Fitting an antibody Fv to the surface of ParE

The surface our antibody covers is a patch of strand side chains, mostly hydrophobic, bordered by loops and helices that carry several charges. It belongs to the plasmid stabilization system protein ParE from Aminicella lysinilytica.

Here is the target: MGKCSISFASPAKDDIMQIRTYISNVLKNKKAARDTIDIIERAVMSLSEMPERGRKVLDEDIDAQGIRFIIAGNFVIFFRIDAESIIIIRILHNKRNWRELLQGDSKQVKE

And here is the starting Fv: VH: EVQLQESGAELMKPGASVKISCKATGYDIDNNFMEWIKQRPGHSLEWIGEIVAALGQAYYNEKVKGKVTFTADASSNTAYMQLSSLTSEDSAVYYCARNDWAIDYWGQGTTLTVSS VL: DIELTQSPATLSVTPGDSVSLSCRASQSVSKLLHWYQQKSHESPRLLIKYASTLMSGIPSRFSGSGSGTDFTLSINSVETEDFGVYFCQQSYDLPSTFGGGTKLDIK

Co-folded model of the target and the binder:
Amino acid sequence: MGKCSISFASPAKDDIMQIRTYISNVLKNKKAARDTIDIIERAVMSLSEMPERGRKVLDEDIDAQGIRFIIAGNFVIFFRIDAESIIIIRILHNKRNWRELLQGDSKQVKE
Amino acid sequence: EVQLQESGAELMKPGASVKISCKATGYDIDNNFMEWIKQRPGHSLEWIGEIVAALGQAYYNEKVKGKVTFTADASSNTAYMQLSSLTSEDSAVYYCARNDWAIDYWGQGTTLTVSS
Amino acid sequence: DIELTQSPATLSVTPGDSVSLSCRASQSVSKLLHWYQQKSHESPRLLIKYASTLMSGIPSRFSGSGSGTDFTLSINSVETEDFGVYFCQQSYDLPSTFGGGTKLDIK
Repeated sequence: MGKCSISFASPAKDDIMQIRTYISNVLKNKKAARDTIDIIERAVMSLSEMPERGRKVLDEDIDAQGIRFIIAGNFVIFFRIDAESIIIIRILHNKRNWRELLQGDSKQVKE
Repeated sequence: EVQLQESGAELMKPGASVKISCKATGYDIDNNFMEWIKQRPGHSLEWIGEIVAALGQAYYNEKVKGKVTFTADASSNTAYMQLSSLTSEDSAVYYCARNDWAIDYWGQGTTLTVSS
Repeated sequence: DIELTQSPATLSVTPGDSVSLSCRASQSVSKLLHWYQQKSHESPRLLIKYASTLMSGIPSRFSGSGSGTDFTLSINSVETEDFGVYFCQQSYDLPSTFGGGTKLDIK
């Protein structure tokens, strides 16, 4: 069993920074920010060995692009499997409008 | 501390509909998949499908297409499965179960009997 | 659909025996194969996830191995509390499927 490499699309990098900054600076809770990032990172790293644990999104446009997701606490991690690479597309709070956000960003998933 | 409590046993007539509830305590149903699994007497377990409350999506086994509907109510932390147009083939124990990378907690099961 | 074939269907053993239960998938499921125990009149209980990861609270006499299409659940020194039915389940592709089960009886 080989490990897949993991990379982050630019929107996903921005998502992580925004999550950390919001919890740390707006909610003024550095511990919660650290704990939240740890949960997200553990979930992302689990994809390196068994990326098929992610479910395909039920949407004709998004599914055609092979976008999958896993859940990490209150966040949903959207990713794609590309040969031996895992590309993290977005990391969104579970109540956000994920269809709109993925539609705008899914066409720019690789730099 | 995770617990799934299903509604009680049901005795139904053919052609009726039934709605089975699954109340979760000890975790937020928006944070995991909820599985629904059927077991007829003397048979193996059959995956009916799952609801992903966080995305508002339900995934169904093709064998039950049109018979089963999953819903969830985050405010009551409760998932539901409705079965319609009941037949004797629907007589079984129905489990709700939490999926956290594997199916780690199961409800006690709801026995449905459809009398002919 | 991915079919899981469990063998044997029934296995009668004396406490203290060591046993192996087989689960074969109709196509590769990687390591996304899980094992459950169901005792009479009870809900199933997760024993092993991802082929080989033993769940907390499950006795160490249980172990799992395999990848791809061939999987084994092993029980070293069976105890009387171990009788029941054992199911494998794949979560690699939808619909998720279960094997037919292996009934472990005390001889």

All the structures are computed, and every verdict on binding comes from assessing those models, with nothing measured. Numbering runs sequentially along each chain; H: and L: mark the antibody's heavy and light chains, and residues without a prefix are the target's. Each mutant is built on, and compared with, the best design so far, which I call the reference.

We begin with methionine in place of H:Asn32, valine in place of H:Ala58 and tyrosine in place of L:Leu94. Engineered into the starting design, these mutations preserve predicted binding. The tyrosine, in CDR-L3, keeps leucine's contact with Arg55 and also reaches Leu58, while the two heavy-chain positions hardly meet the target. Nearby, L:Asp93 gains a salt bridge to Lys56, but H:Gln57 leaves Trp98. Gains and losses seem to cancel, so we keep the reference.

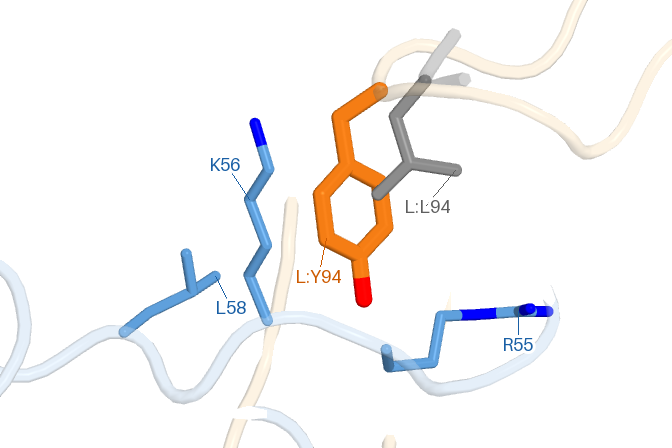
Tyrosine in place of L:Leu94 beside Arg55, Lys56 and Leu58, with the old side chain gray, the new one orange and target residues blue. Dashes in these pictures mark polar contacts in a single prediction; the discussion ignores those that don't recur across predictions.

Now take glycine in place of H:Phe33, isoleucine in place of H:Tyr59 and phenylalanine in place of L:Leu32. This mutant is predicted to bind more loosely, and we drop it. The H:Phe33 ring in CDR-H1 lies against Arg55, Phe69 and Ile71, and glycine has no side chain to fill that space. Isoleucine loses the hydrogen bond from H:Tyr59 to the Lys56 backbone, and the new light-chain ring gives up Glu52. Any of these could contribute.

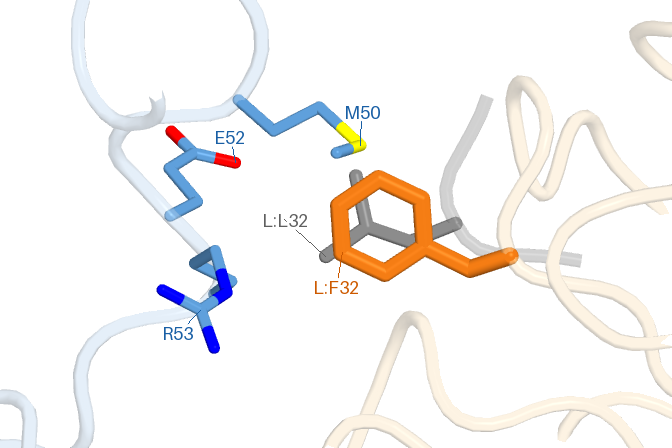
Phenylalanine in place of L:Leu32, with Met50, Glu52 and Arg53.

With tryptophan installed in place of H:Glu50, the binder is expected to be far inferior. The glutamate, in CDR-H2, forms a salt bridge with Arg55; with tryptophan, the model finds no reliable way to dock. Presumably a bulky, neutral ring both removes the charge pairing and crowds the arginine. Glutamate stays.

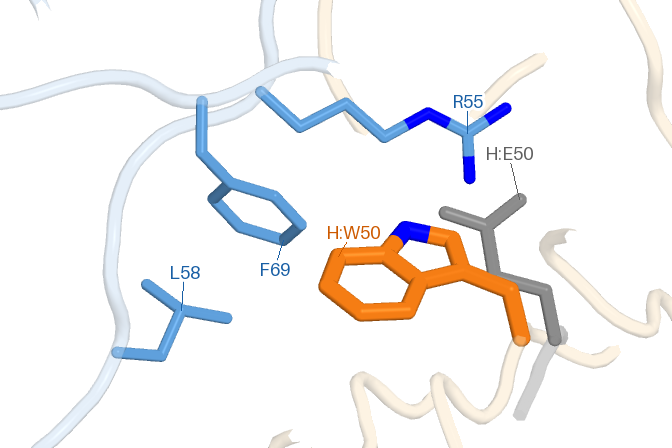
Tryptophan in place of H:Glu50, with Arg55, Leu58 and Phe69.

As a variant of the reference, alanine in place of H:Asn99 is a weaker binder by prediction. This CDR-H3 asparagine only grazes Arg55, and alanine makes no lasting contact. So small a loss hardly explains the result; perhaps the asparagine supports its loop. We retain it.

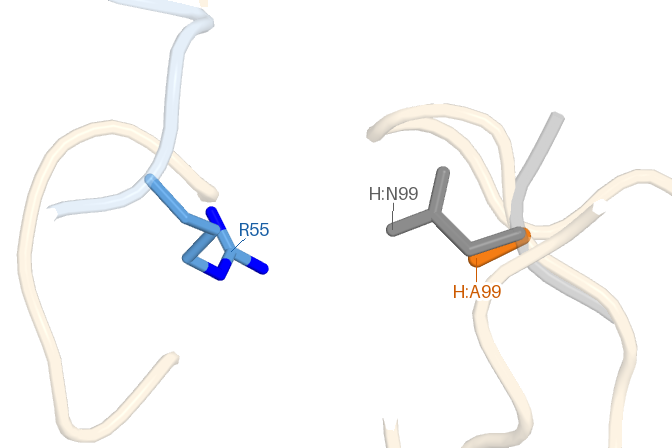
Alanine in place of H:Asn99, near Arg55.

For aspartate in place of L:Ser30 together with valine in place of L:Tyr50, affinity is estimated to be close to that of the reference. Valine still rests on Met50, which H:Trp101 now touches too. The aspartate sits near Glu52, an unfavorable pairing of like charges, though the pair of mutations shows no net cost. Neither is carried forward.

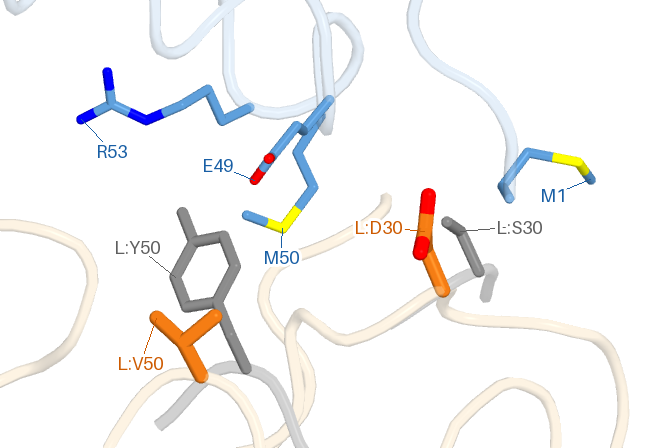
Valine in place of L:Tyr50 and aspartate in place of L:Ser30, with Met1, Glu49, Met50 and Arg53.

Engineered into the reference, tyrosine in place of H:Trp101 tightens predicted binding. Tryptophan at this CDR-H3 position leans on Arg53. Tyrosine does too, but adds contact with Ile70 and a hydrogen bond to the Ile71 backbone, and H:Leu55 gains a backbone hydrogen bond to Trp98. A slimmer ring with a polar tip seems to suit this spot better. This mutant becomes the reference.

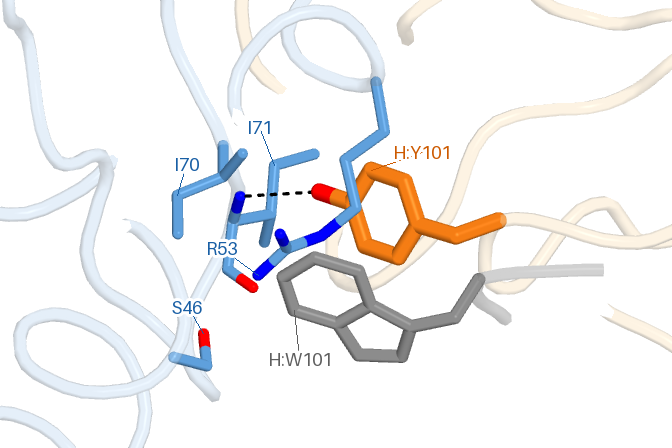
Tyrosine in place of H:Trp101, with Ser46, Arg53, Ile70 and Ile71.

Consider glycine in place of both H:Asn32 and H:Leu55, plus leucine in place of L:Tyr50. The prediction is much looser binding, and the reference stands. H:Leu55 in CDR-H2 nestles among Phe69, Val76, Phe78 and Trp98, whereas glycine merely brushes Asn94 and Trp98. H:Tyr101 also loses Ile70 and Ile71. The other two mutations leave their own contacts much as before, so I suspect the emptied hydrophobic patch, although nothing isolates it.

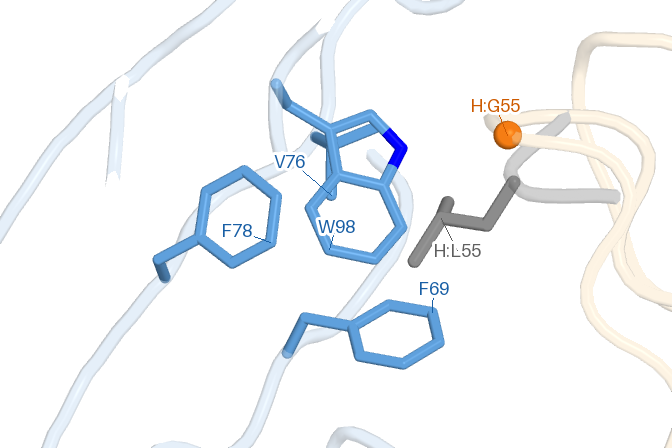
Glycine in place of H:Leu55, with Phe69, Val76, Phe78 and Trp98.

With glutamine in place of H:Glu50, and again leucine in place of L:Tyr50, the modelled binder is inferior and is set aside. Leucine maintains the Met50 contact. Glutamine has nearly the shape of glutamate but no charge, so the salt bridge to Arg55 becomes an ordinary hydrogen bond; some contacts with Trp98 and Ile70 go as well. Alongside the tryptophan result, this suggests that Arg55 wants an acidic partner.

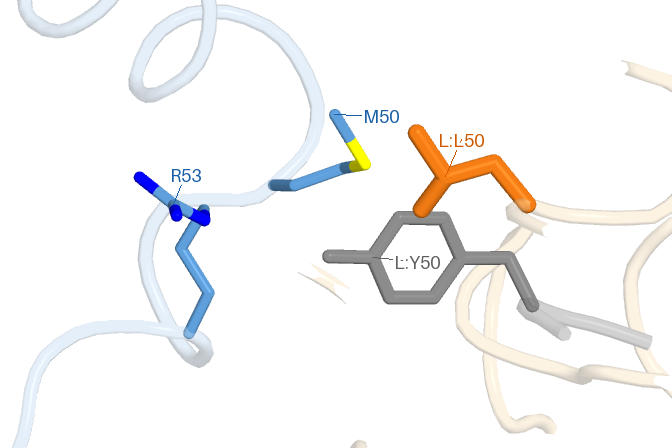
Leucine in place of L:Tyr50, with Met50 and Arg53.

The variant with glutamate in place of H:Leu55 and isoleucine in place of H:Tyr101 is predicted to be a far weaker binder, and we discard it. No trustworthy complex emerges, so we can only reason from the old contacts. Burying a carboxylate in leucine's hydrophobic site should be costly, and isoleucine cannot make tyrosine's side-chain hydrogen bond.

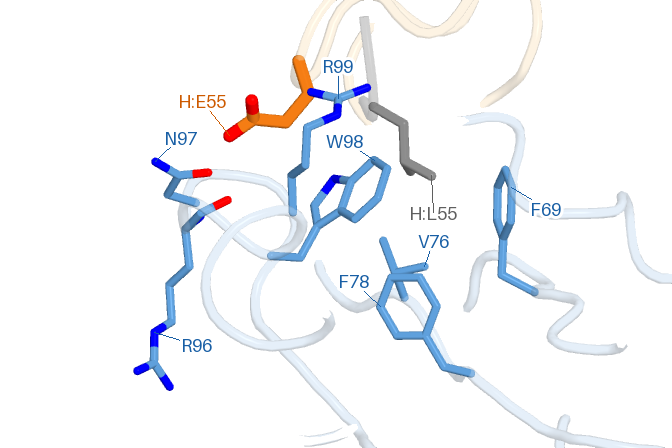
Glutamate in place of H:Leu55, with Phe69, Val76, Phe78, Trp98 and neighboring target residues.

With glycine in place of H:Ala58, affinity is estimated to be about the same. Both residues only skim Leu58, so the methyl group apparently adds little to the interface. We keep alanine.

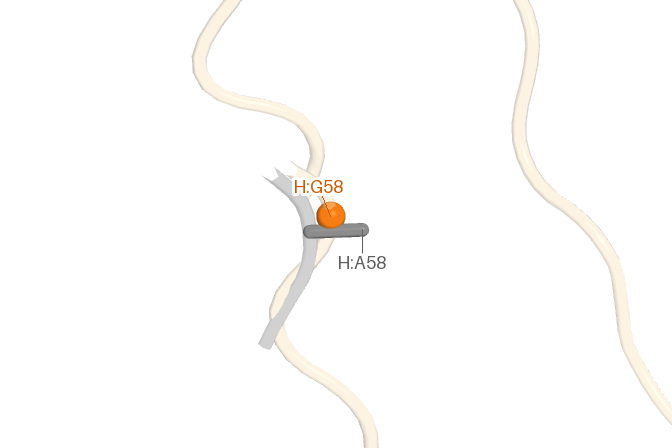
Glycine in place of H:Ala58, with no target residue near enough to draw.

Introduced together, tryptophan in place of H:Tyr59 and isoleucine in place of H:Tyr101 greatly loosen predicted binding. The tryptophan meets Phe69, abandoning Leu58 and the hydrogen bond to the Lys56 backbone. Isoleucine holds on to Arg53 but loses Ile70 and Ile71. Both mutants containing this isoleucine fare badly, yet each has a second mutation that could share the blame. Both tyrosines stay.

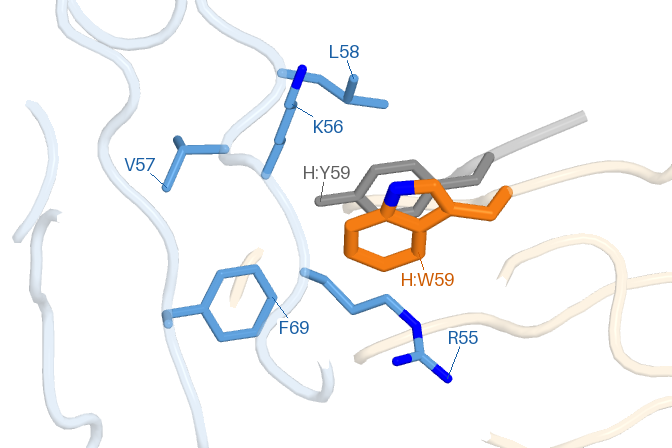
Tryptophan in place of H:Tyr59, with Arg55, Lys56, Val57, Leu58 and Phe69.

Next is arginine in place of H:Asn31, which in the model is probably indistinguishable from the reference. It keeps the contact with Gly73 and adds a hydrogen bond to Asn74. Such a bond on a loop may gain little over bonding to water, and we do not adopt it.

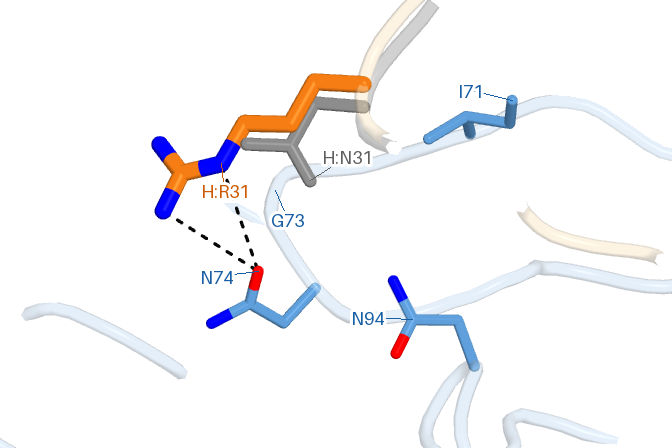
Arginine in place of H:Asn31, with Ile71, Gly73, Asn74 and Asn94.

With valine in place of H:Ala54 and glycine in place of L:Ser91, we expect an equivalent binder. Valine extends alanine's contact with Asn94 to Ile71, while the glycine, like serine, scarcely touches the target. Meanwhile H:Asp30 loses its salt bridge to Lys95, and H:Leu55 its backbone bond to Trp98. The trade looks even, and the reference is unchanged.

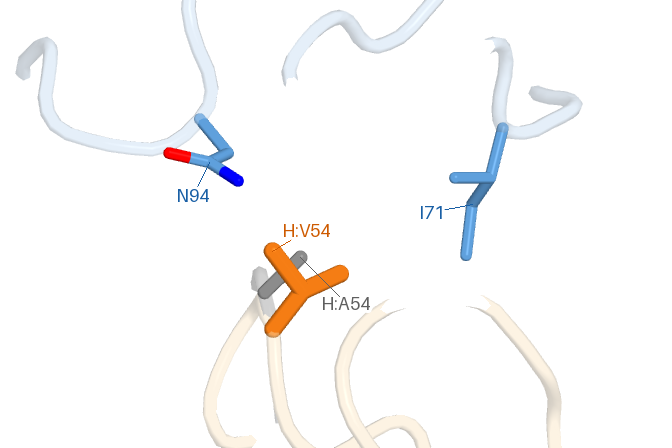
Valine in place of H:Ala54, with Ile71 and Asn94.

The variant with alanine in place of H:Val52 and lysine in place of L:Ser30 is computed to be a stronger binder, and becomes the reference. Serine in CDR-L1 barely reaches Met50, but lysine lies along Glu52 and forms a salt bridge, complementing the charge that aspartate duplicated. Alanine still touches Phe69, and H:Gln57 now joins it, perhaps using the freed room. Either mutation could be responsible. Notice that H:Tyr101 loses Ile70 and Ile71 here, so those contacts appear dispensable.

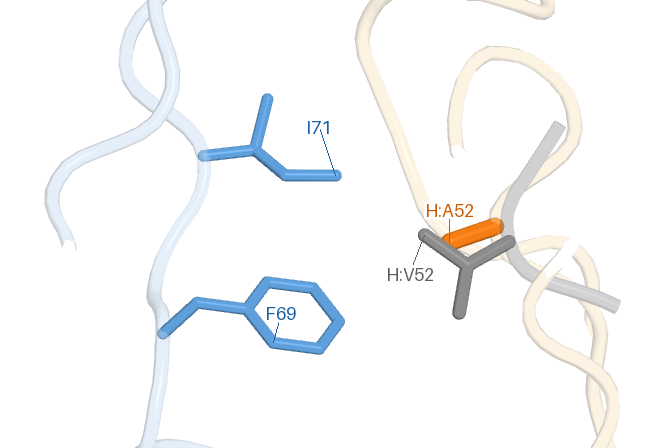
Alanine in place of H:Val52, with Phe69 and Ile71.

For isoleucine in place of H:Ala58, leucine in place of H:Tyr59 and tryptophan in place of L:Tyr50, estimated affinity is lower, and we keep none of them. Leucine retains Leu58 but loses Arg55 and the Lys56 backbone bond. Tryptophan swaps a hydrogen bond to Arg53 for packing, and isoleucine makes no steady contact. Every replacement of H:Tyr59 so far accompanies a predicted decline, though always with other mutations.

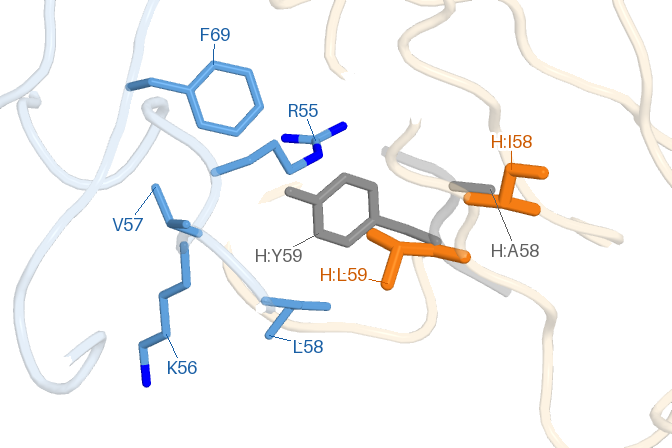
Leucine in place of H:Tyr59 and isoleucine in place of H:Ala58, with Arg55, Lys56, Val57, Leu58 and Phe69.

Engineered into the reference, aspartate in place of H:Glu50 and glutamate in place of both H:Gly56 and H:Tyr101 tighten predicted binding, and we adopt all three. The shorter aspartate preserves the salt bridge to Arg55. H:Glu101 turns simple packing against Arg53 into a salt bridge, while H:Glu56, like glycine, only grazes Arg99. The new charge pair is the likeliest explanation, but it is not tested alone.

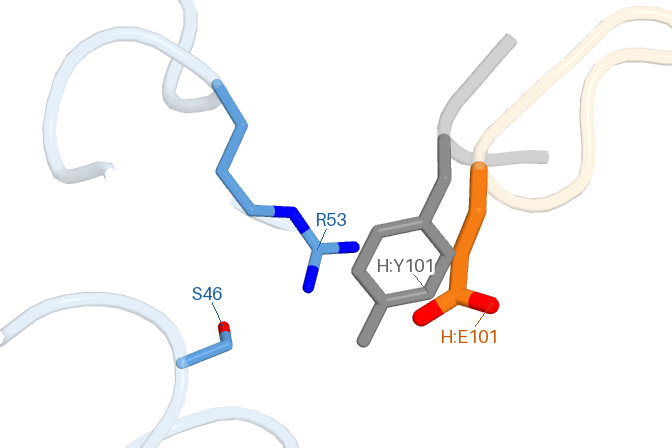
Glutamate in place of H:Tyr101, with Ser46 and Arg53.

That mutant is the best of the series, with a confidently modelled interface and far better predicted binding than the start. It carries H:Asp50, H:Ala52, H:Glu56, H:Glu101 and L:Lys30.

Its sequence is: VH: EVQLQESGAELMKPGASVKISCKATGYDIDNNFMEWIKQRPGHSLEWIGDIAAALEQAYYNEKVKGKVTFTADASSNTAYMQLSSLTSEDSAVYYCARNDEAIDYWGQGTTLTVSS VL: DIELTQSPATLSVTPGDSVSLSCRASQSVKKLLHWYQQKSHESPRLLIKYASTLMSGIPSRFSGSGSGTDFTLSINSVETEDFGVYFCQQSYDLPSTFGGGTKLDIK

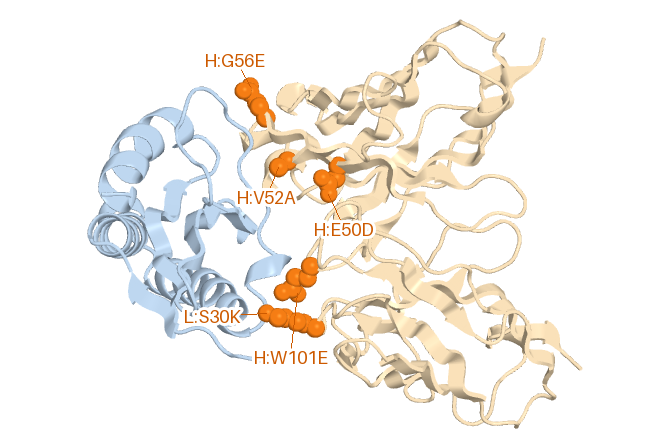
The final complex, with the target pale blue, the binder pale orange and side chains that differ from the start as orange spheres.

So what does this target want? The predictions favor hydrophobic side chains over the strands: leucine at H:55 among Phe69, Val76, Phe78 and Trp98, and phenylalanine at H:33 across Arg55, Phe69 and Ile71, with alanine sufficient at H:52. They favor tyrosine at H:59, bonding to the Lys56 backbone, and asparagine at H:99. Around that core they favor complementary charges: an acid at H:50 for Arg55, glutamate at H:101 for Arg53, and lysine at L:30 for Glu52, though support for the last two comes from combined mutations. They argue against a bulky or neutral residue at H:50, glycine at H:33, glycine or an acid at H:55, and isoleucine at H:101, while extra contacts from H:31, H:54 and L:94 bring no evident gain.